Client: What is the target, and where is the binding site?

Consultant: It is the UPF0237 protein SAMN02745163_00613 from Clostridium, or possibly one domain of it. The site spans several strands, neighbouring helices and loops, mixing nonpolar and charged side chains.

Client: The target sequence is: MKAVVTVIGKDRVGIIYDVSKILAESDINIINISQTIMDGYFTMIMITEIDNSTKNISEIKDIFDKFSKNSNLDVKVQHEDIFNSMHKI

The starting design, a 94-residue minibinder, is: SKKARLIYLINGAEKVLSKLEDGLDKINKGLVPDKKESIIQVMVEVVDLADSVYEIYLLIKKVDSPYLRKRVKSVFARHKNILFEAKNLMKENQ

The two are predicted to dock like this:
Amino acid sequence: MKAVVTVIGKDRVGIIYDVSKILAESDINIINISQTIMDGYFTMIMITEIDNSTKNISEIKDIFDKFSKNSNLDVKVQHEDIFNSMHKI
Amino acid sequence: SKKARLIYLINGAEKVLSKLEDGLDKINKGLVPDKKESIIQVMVEVVDLADSVYEIYLLIKKVDSPYLRKRVKSVFARHKNILFEAKNLMKENQ
């Protein structure tokens, strides 16, 4: 199962490190990263593999919600199926 | 009921999608006072909409309606297209 992690907020040092640390501590593999900085705003979209994680997607969402509050970043964790679901319905 | 919830979410998503499509049109025509800020706002809102789109995805599997399925396919395509366009605008204007 794949999850999409989206990070949006004011650019600062260490955003990628902080997000990647949470993913690594949750045993989540990063498959693809796309990031852009525009006028001081950071955006990053990560495709991740969560099949080997000991945490379900709800638990991962909760961890990133806490991170969002503490970091002034908007972090969303969403099923990849949202982005690929046209072929499934 | 699941069908009532689904219709409610589809209606809401369609309204947001129309707003974002209009916003992108205005951005591309140079009709906004701050292009970069407007692009960021579209990106934030299209990402925020994804939670509703996901709930629509879960519910459409449980509802047997060819009509609603057609609307949902349109919602998914429009959401995906807006996200793609917002990403491209960010790259072009960084």

How are its variants judged?

Consultant: All structures and binding effects here are computed, not measured. Each variant mutates the current lead, initially the starting design, and replaces it only if predicted to bind more tightly.

Client: What does Ile82 to Thr do? This position in the binder's third helix has no steady target contact.

Consultant: Predicted binding is about the same. Threonine makes no lasting contact either, which probably explains the indifference.

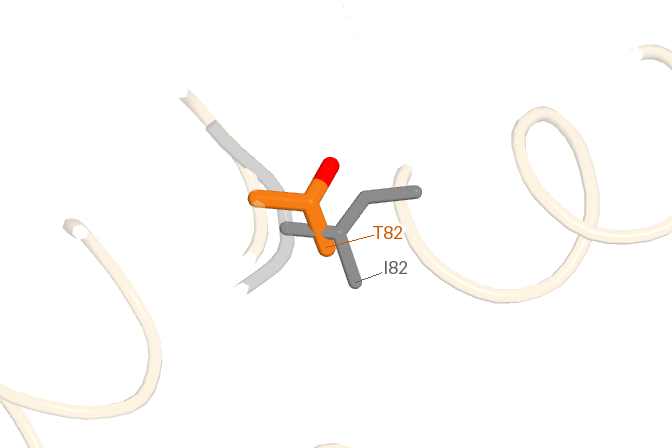
Binder Ile82 to Thr, with no target residue near enough to draw; close-ups show old side chains in gray, new ones in orange and target residues in blue. Here and below, any dashes link polar atoms that lie close in one sampled model; the description keeps to bonds found in a majority of the models.

Client: And Tyr57 to Phe, in the binder's second helix? The tyrosine lies against target Asp81 and Ser85.

Consultant: The predicted effect is neutral. Phenylalanine meets target Ser85 and Ile89, so the hydroxyl seems dispensable here.

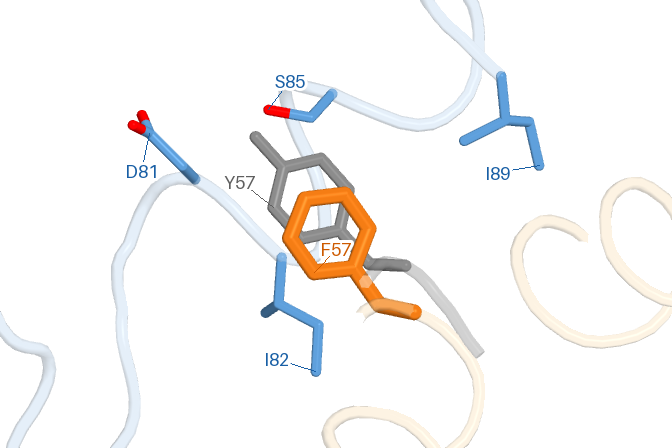
Binder Tyr57 to Phe, with target Asp81, Ile82, Ser85 and Ile89.

Client: Binder Leu89, in the third helix, has no regular contact with the target. What about Leu89 to Ala?

Consultant: It performs much the same in silico. Alanine also stays clear, so trimming this side chain presumably removes nothing from the interface.

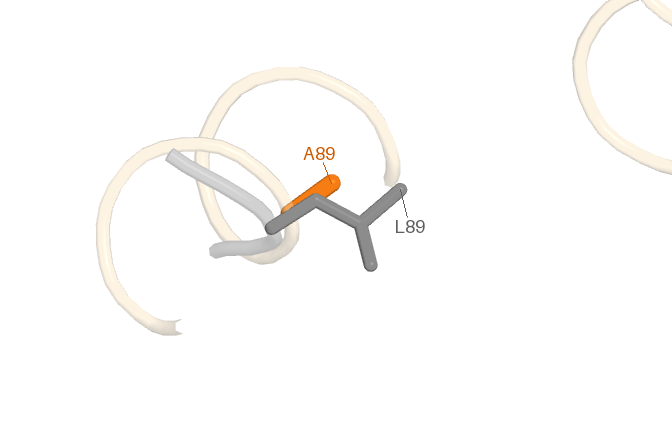
Binder Leu89 to Ala, with no target residue within drawing range.

Client: What about Val72 to Ile, where the binder's third helix touches target Ile89?

Consultant: There is no real predicted change. Isoleucine keeps that nonpolar contact, and its extra carbon apparently adds little.

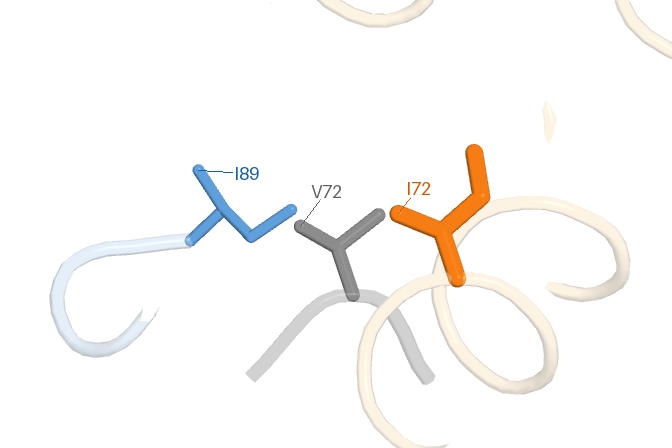
Binder Val72 to Ile, beside target Ile89.

Client: Suppose Phe76 to Val and Ala77 to Pro come together in that helix. The phenylalanine contacts target Met86 and Ile89, while the alanine grazes Met86.

Consultant: The pair is level with the current lead in silico. Valine retains both partners, proline has no steady one, and binder Val72 loses target Ile89. Proline often disrupts helices, but no net cost shows here.

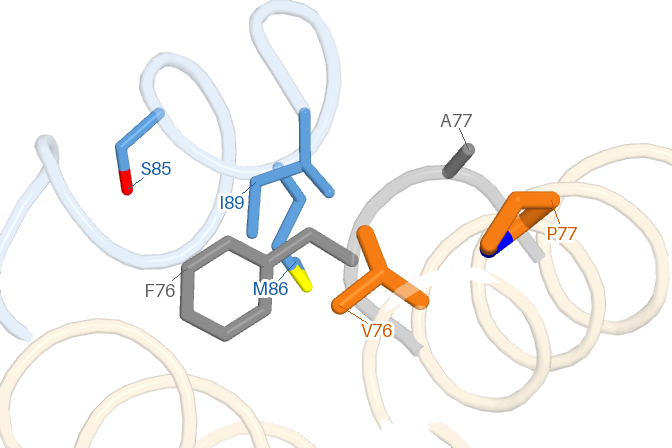
Binder Phe76 to Val and Ala77 to Pro, with target Ser85, Met86 and Ile89.

Client: How does Lys36 to Tyr fare? In the binder's second helix, the lysine rests on target Met38 and Asp39.

Consultant: It brings a predicted gain and becomes the current lead. Tyrosine keeps both contacts and adds target Tyr41, while binder Met43 and Asn93 reach target Ile8 and Met38, respectively. A broad ring plausibly covers this methionine and aromatic patch better than a flexible charged chain.

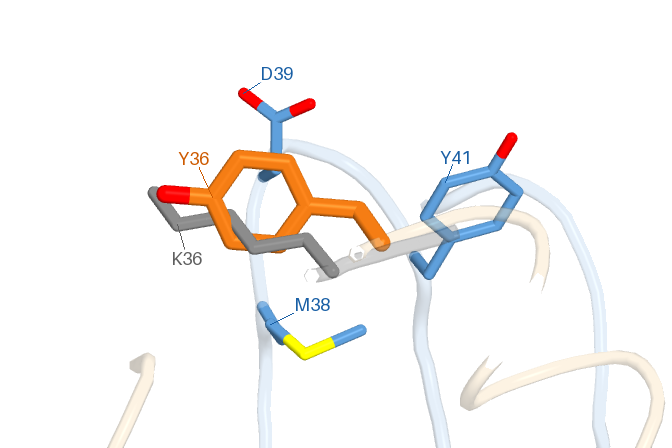
Binder Lys36 to Tyr, with target Met38, Asp39 and Tyr41.

Client: Consider Asp51 to Tyr with Gln94 to Glu. The binder's second-helix aspartate forms a salt bridge with target Lys76 and a hydrogen bond with Gln78; its terminal glutamine touches target Thr36.

Consultant: The predicted loss is large, and no reliable binding arrangement emerges. Removing the charge that pairs with the lysine could be responsible, but the two mutations cannot be separated.

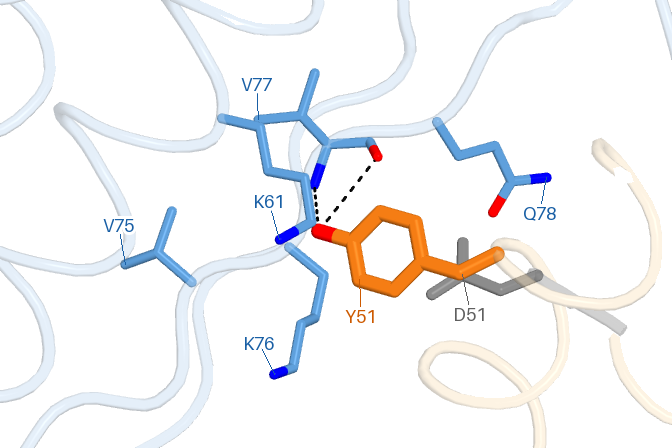
Binder Asp51 to Tyr, with target Lys61, Lys76, Val77 and Gln78.

Client: And Ile40 to Leu? This second-helix binder residue sits against target Met38 and Tyr41.

Consultant: That variant is predicted to bind more weakly. Leucine has the same partners, while binder Ala50 moves from target Ile82 to Phe83. Branching may matter for the fit, though the contacts give no clear explanation.

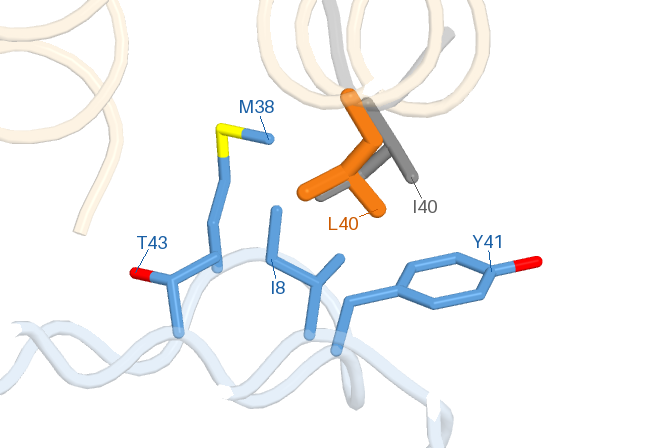
Binder Ile40 to Leu, with target Ile8, Met38, Tyr41 and Thr43.

Client: What happens with Arg69 to Lys, where the binder's third helix just brushes target Ile89?

Consultant: Predicted binding hardly moves. Lysine keeps the charge and has no steady contact, suggesting that little depends on this light touch.

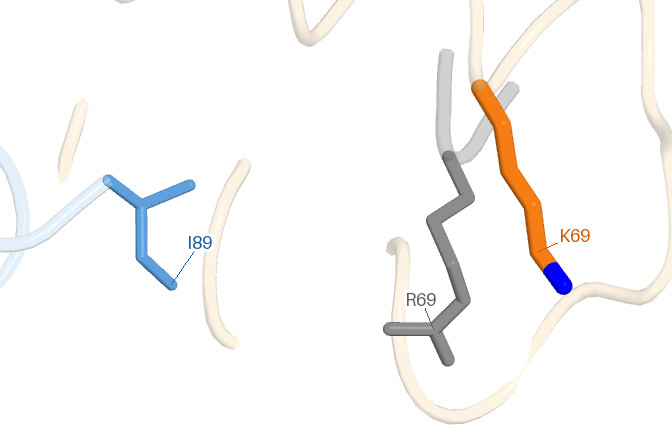
Binder Arg69 to Lys, near target Ile89.

Client: Binder Tyr36 covers target Met38, Asp39 and Tyr41. What does Tyr36 to Gln do?

Consultant: It underperforms in silico. Glutamine retains only target Met38, consistent with the ring's wider coverage being useful.

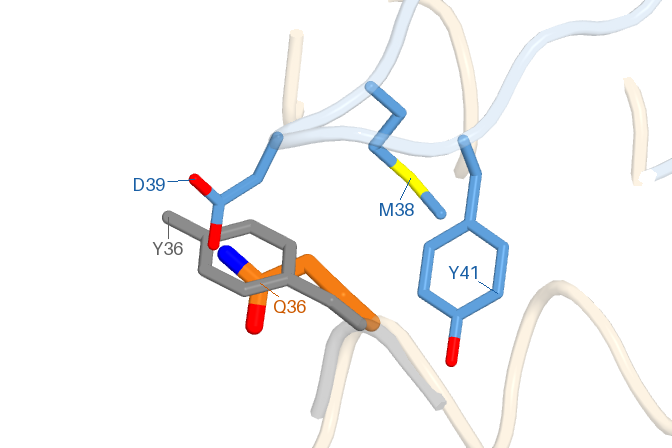
Binder Tyr36 to Gln, with target Met38, Asp39 and Tyr41.

Client: And Met90 to Asp? Late in the binder's third helix, the methionine lies on target Thr36, Met38 and Thr43.

Consultant: The predicted effect is strongly negative, leaving no trustworthy model of the complex. Burying a negative charge against these uncharged side chains is probably costly.

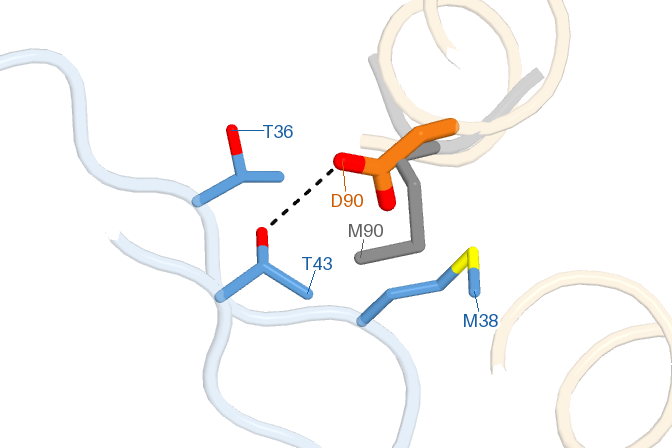
Binder Met90 to Asp, with target Thr36, Met38 and Thr43.

Client: What if Tyr36 to Ile accompanies Met90 to Leu? Both binder residues touch target Met38, the tyrosine also reaching Asp39 and Tyr41, the methionine Thr36 and Thr43.

Consultant: This variant underperforms badly in silico, and its placement is uncertain. Reshaping two contacts around one target methionine may spoil the fit, but neither mutation can be blamed individually.

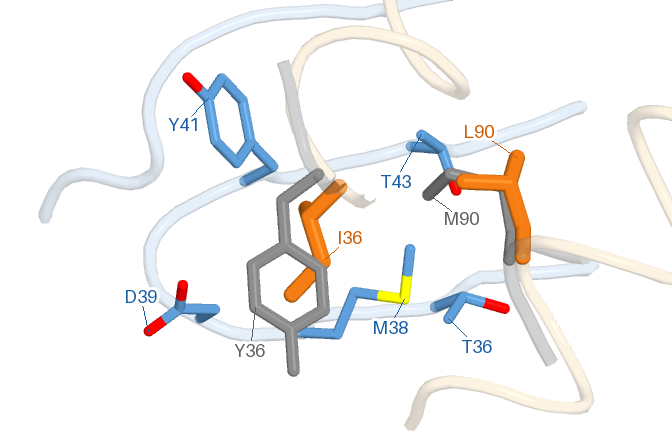
Binder Tyr36 to Ile and Met90 to Leu, with target Thr36, Met38, Asp39, Tyr41 and Thr43.

Client: How about Asp51 to Glu, at the binder residue paired with target Lys76 and Gln78?

Consultant: It is predicted to bind far more weakly. Glutamate gives up both interactions for a salt bridge with target Lys61. Binder Tyr54 also loses target His79, and binder Met90 loses target Met38. Charge alone seems insufficient: aspartate's shorter reach probably matters.

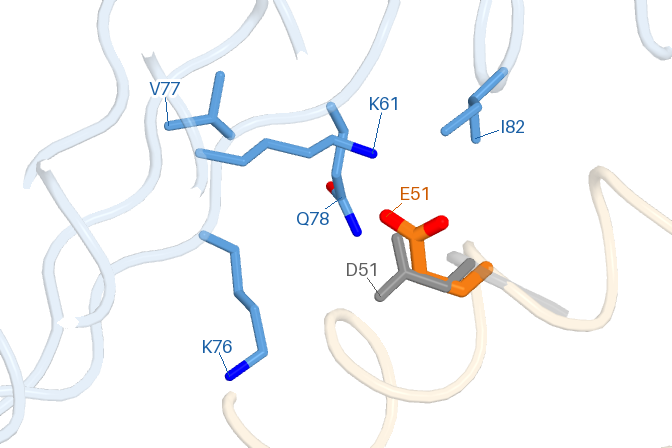
Binder Asp51 to Glu, with target Lys61, Lys76, Val77, Gln78 and Ile82.

Client: Take Lys87 to Arg with Gln94 to Leu. The binder's third-helix lysine contacts target Ile45, and its glutamine contacts target Thr36.

Consultant: Together they give a large predicted loss. With no dependable structure to inspect, the cause is unclear and could lie with either mutation.

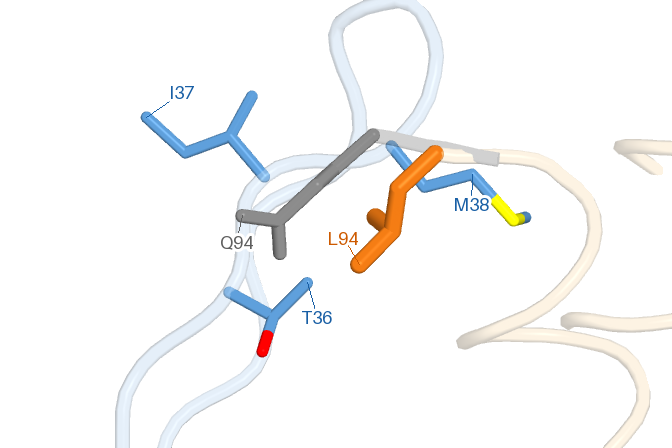
Binder Gln94 to Leu, with target Thr36, Ile37 and Met38.

Client: And Glu37 to Trp, where the binder's second helix skims target Tyr41?

Consultant: The predicted effect is negative. Tryptophan reaches target Thr36 and Met38, and binder Lys80 meets target His87, but the binder's Met43 and Tyr54 lose target Ile8 and His79, respectively. The bulky ring may gain its contacts by unsettling others.

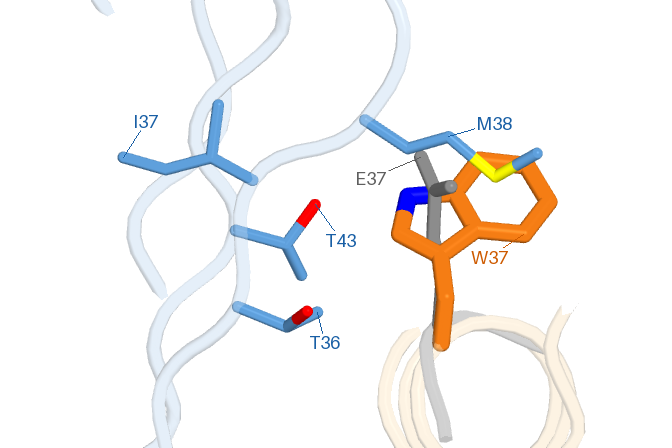
Binder Glu37 to Trp, with the old binder overlaid on the new pose and target Thr36, Ile37, Met38 and Thr43.

Client: What does Met90 to Ile do at the binder's contact with target Thr36, Met38 and Thr43?

Consultant: It is predicted to bind more tightly and takes over as the current lead. Isoleucine keeps the same partners, while binder Ala50 switches from target Ile82 to Phe83. The contacts don't explain the gain, though a less flexible nonpolar side chain might fit more snugly.

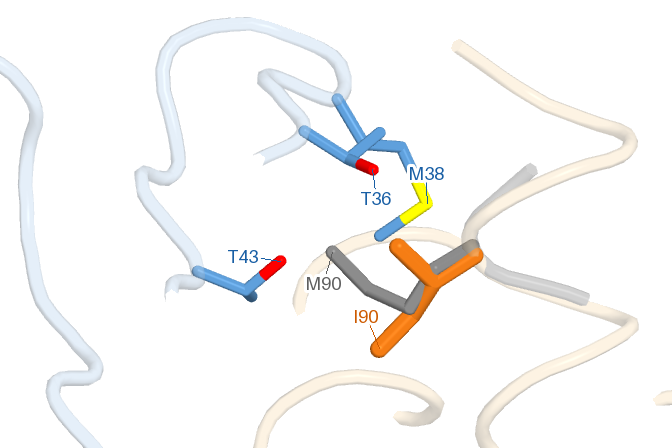
Binder Met90 to Ile, with target Thr36, Met38 and Thr43.

Client: What about Tyr36 to Trp with Ile60 to Thr, both in the binder's second helix? The tyrosine contacts target Met38, Asp39 and Tyr41, and the isoleucine contacts target Ile89.

Consultant: A steep predicted loss follows, with no convincing bound structure. The larger ring might crowd its patch, or threonine might weaken a nonpolar contact; this variant cannot tell those apart.

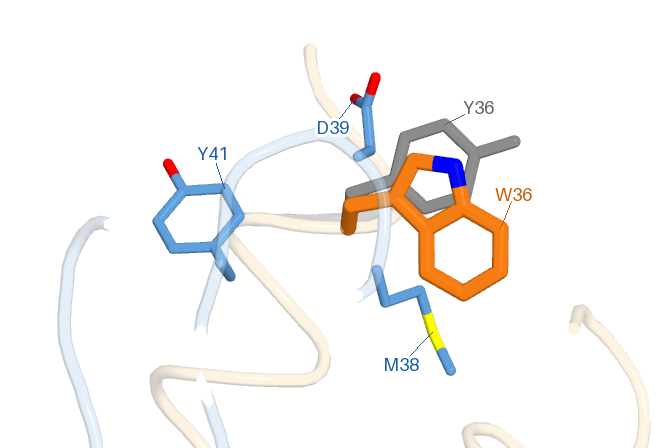
Binder Tyr36 to Trp, with target Met38, Asp39 and Tyr41.

Client: And Val44 to Tyr with Tyr54 to Glu, in the same helix? The binder's valine touches target Ile8, and its tyrosine touches target Asp81 and Ile82.

Consultant: The pair greatly outperforms the current lead in silico and replaces it. The binder shifts position. Its Tyr44 spans target Ile8 and Tyr41, although its Tyr36 no longer reaches Tyr41. Binder Glu54 lies against target Gln78 and His79, hydrogen bonding to the histidine's backbone and side chain. Aromatic packing and polar pairing could both contribute, and neither is tested alone.

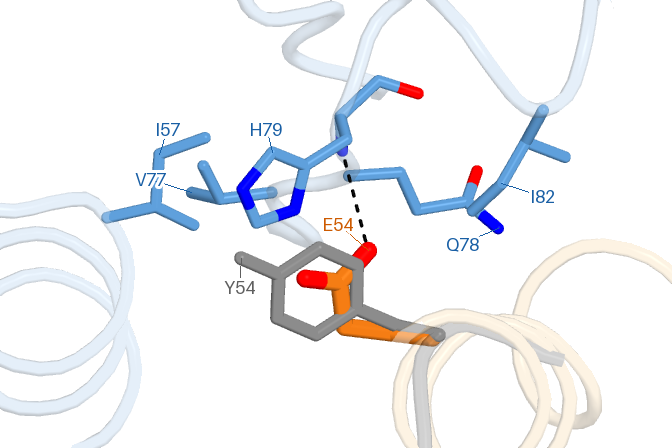
Binder Tyr54 to Glu, with the old binder overlaid on the new pose and target Ile57, Val77, Gln78, His79 and Ile82.

Client: How do Arg69 to Lys and Lys87 to His fare together? The binder's arginine now touches target Ile89; its Lys87 hydrogen bonds to target Ser34 and Thr36 and rests on Thr43 and Ile45.

Consultant: Predicted binding is essentially unchanged. Binder Lys69 keeps target Ile89. Binder His87 hydrogen bonds to target Ser34 and Thr43 and contacts Gln35 and Ile45, apparently exchanging one workable polar network for another.

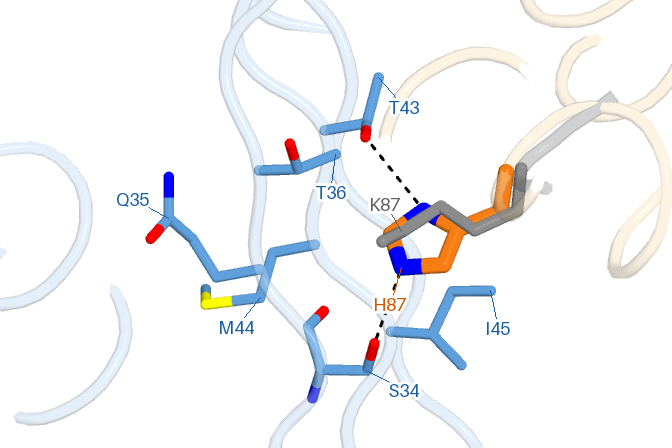
Binder Lys87 to His, with target Ser34, Gln35, Thr36, Thr43 and Ile45.

Client: Which design is best overall?

Consultant: The one carrying Lys36 to Tyr, Val44 to Tyr, Tyr54 to Glu and Met90 to Ile. It is predicted to bind far more tightly than the start, with a confidently modelled interface.

Its sequence is: SKKARLIYLINGAEKVLSKLEDGLDKINKGLVPDKYESIIQVMYEVVDLADSVEEIYLLIKKVDSPYLRKRVKSVFARHKNILFEAKNLIKENQ

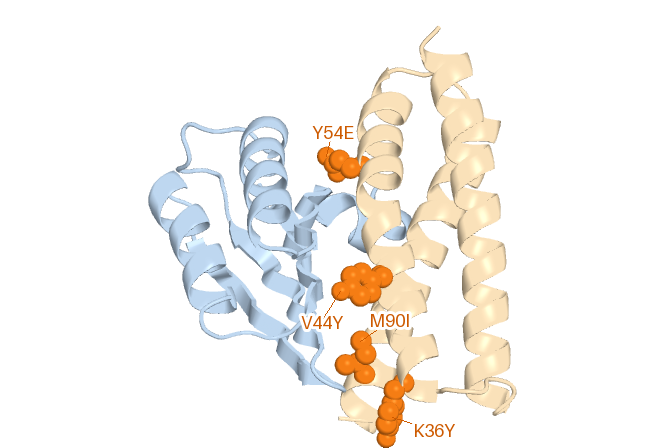
The final complex, with the target pale blue, the binder pale orange and side chains differing from the start as orange spheres.

Client: So what does this target want from a binder?

Consultant: The predictions favor nonpolar cover over target Ile8, Met38 and Tyr41, with tyrosine at binder position 36 and isoleucine at 40 and 90. They favor a short acid at binder position 51, which finally pairs with target Lys61 and Lys76, and the combination of binder Tyr44 with Glu54, the latter bonding to target His79. Binder position 87 suits a hydrogen bond donor, lysine or histidine, near target Ser34. Binder Phe76, Leu83 and Phe84 add packing along target Ile45, Ile82, Phe83 and Ile89, while binder positions 57, 69, 72, 82 and 89 tolerate the substitutions tried.

In the binder, the predictions argue against aspartate at 90, glutamate at 51, glutamine at 36, leucine at 40 and tryptophan at 37. Near target Met38 and Lys76, exact shape and reach appear to matter, so even conservative mutations deserve caution.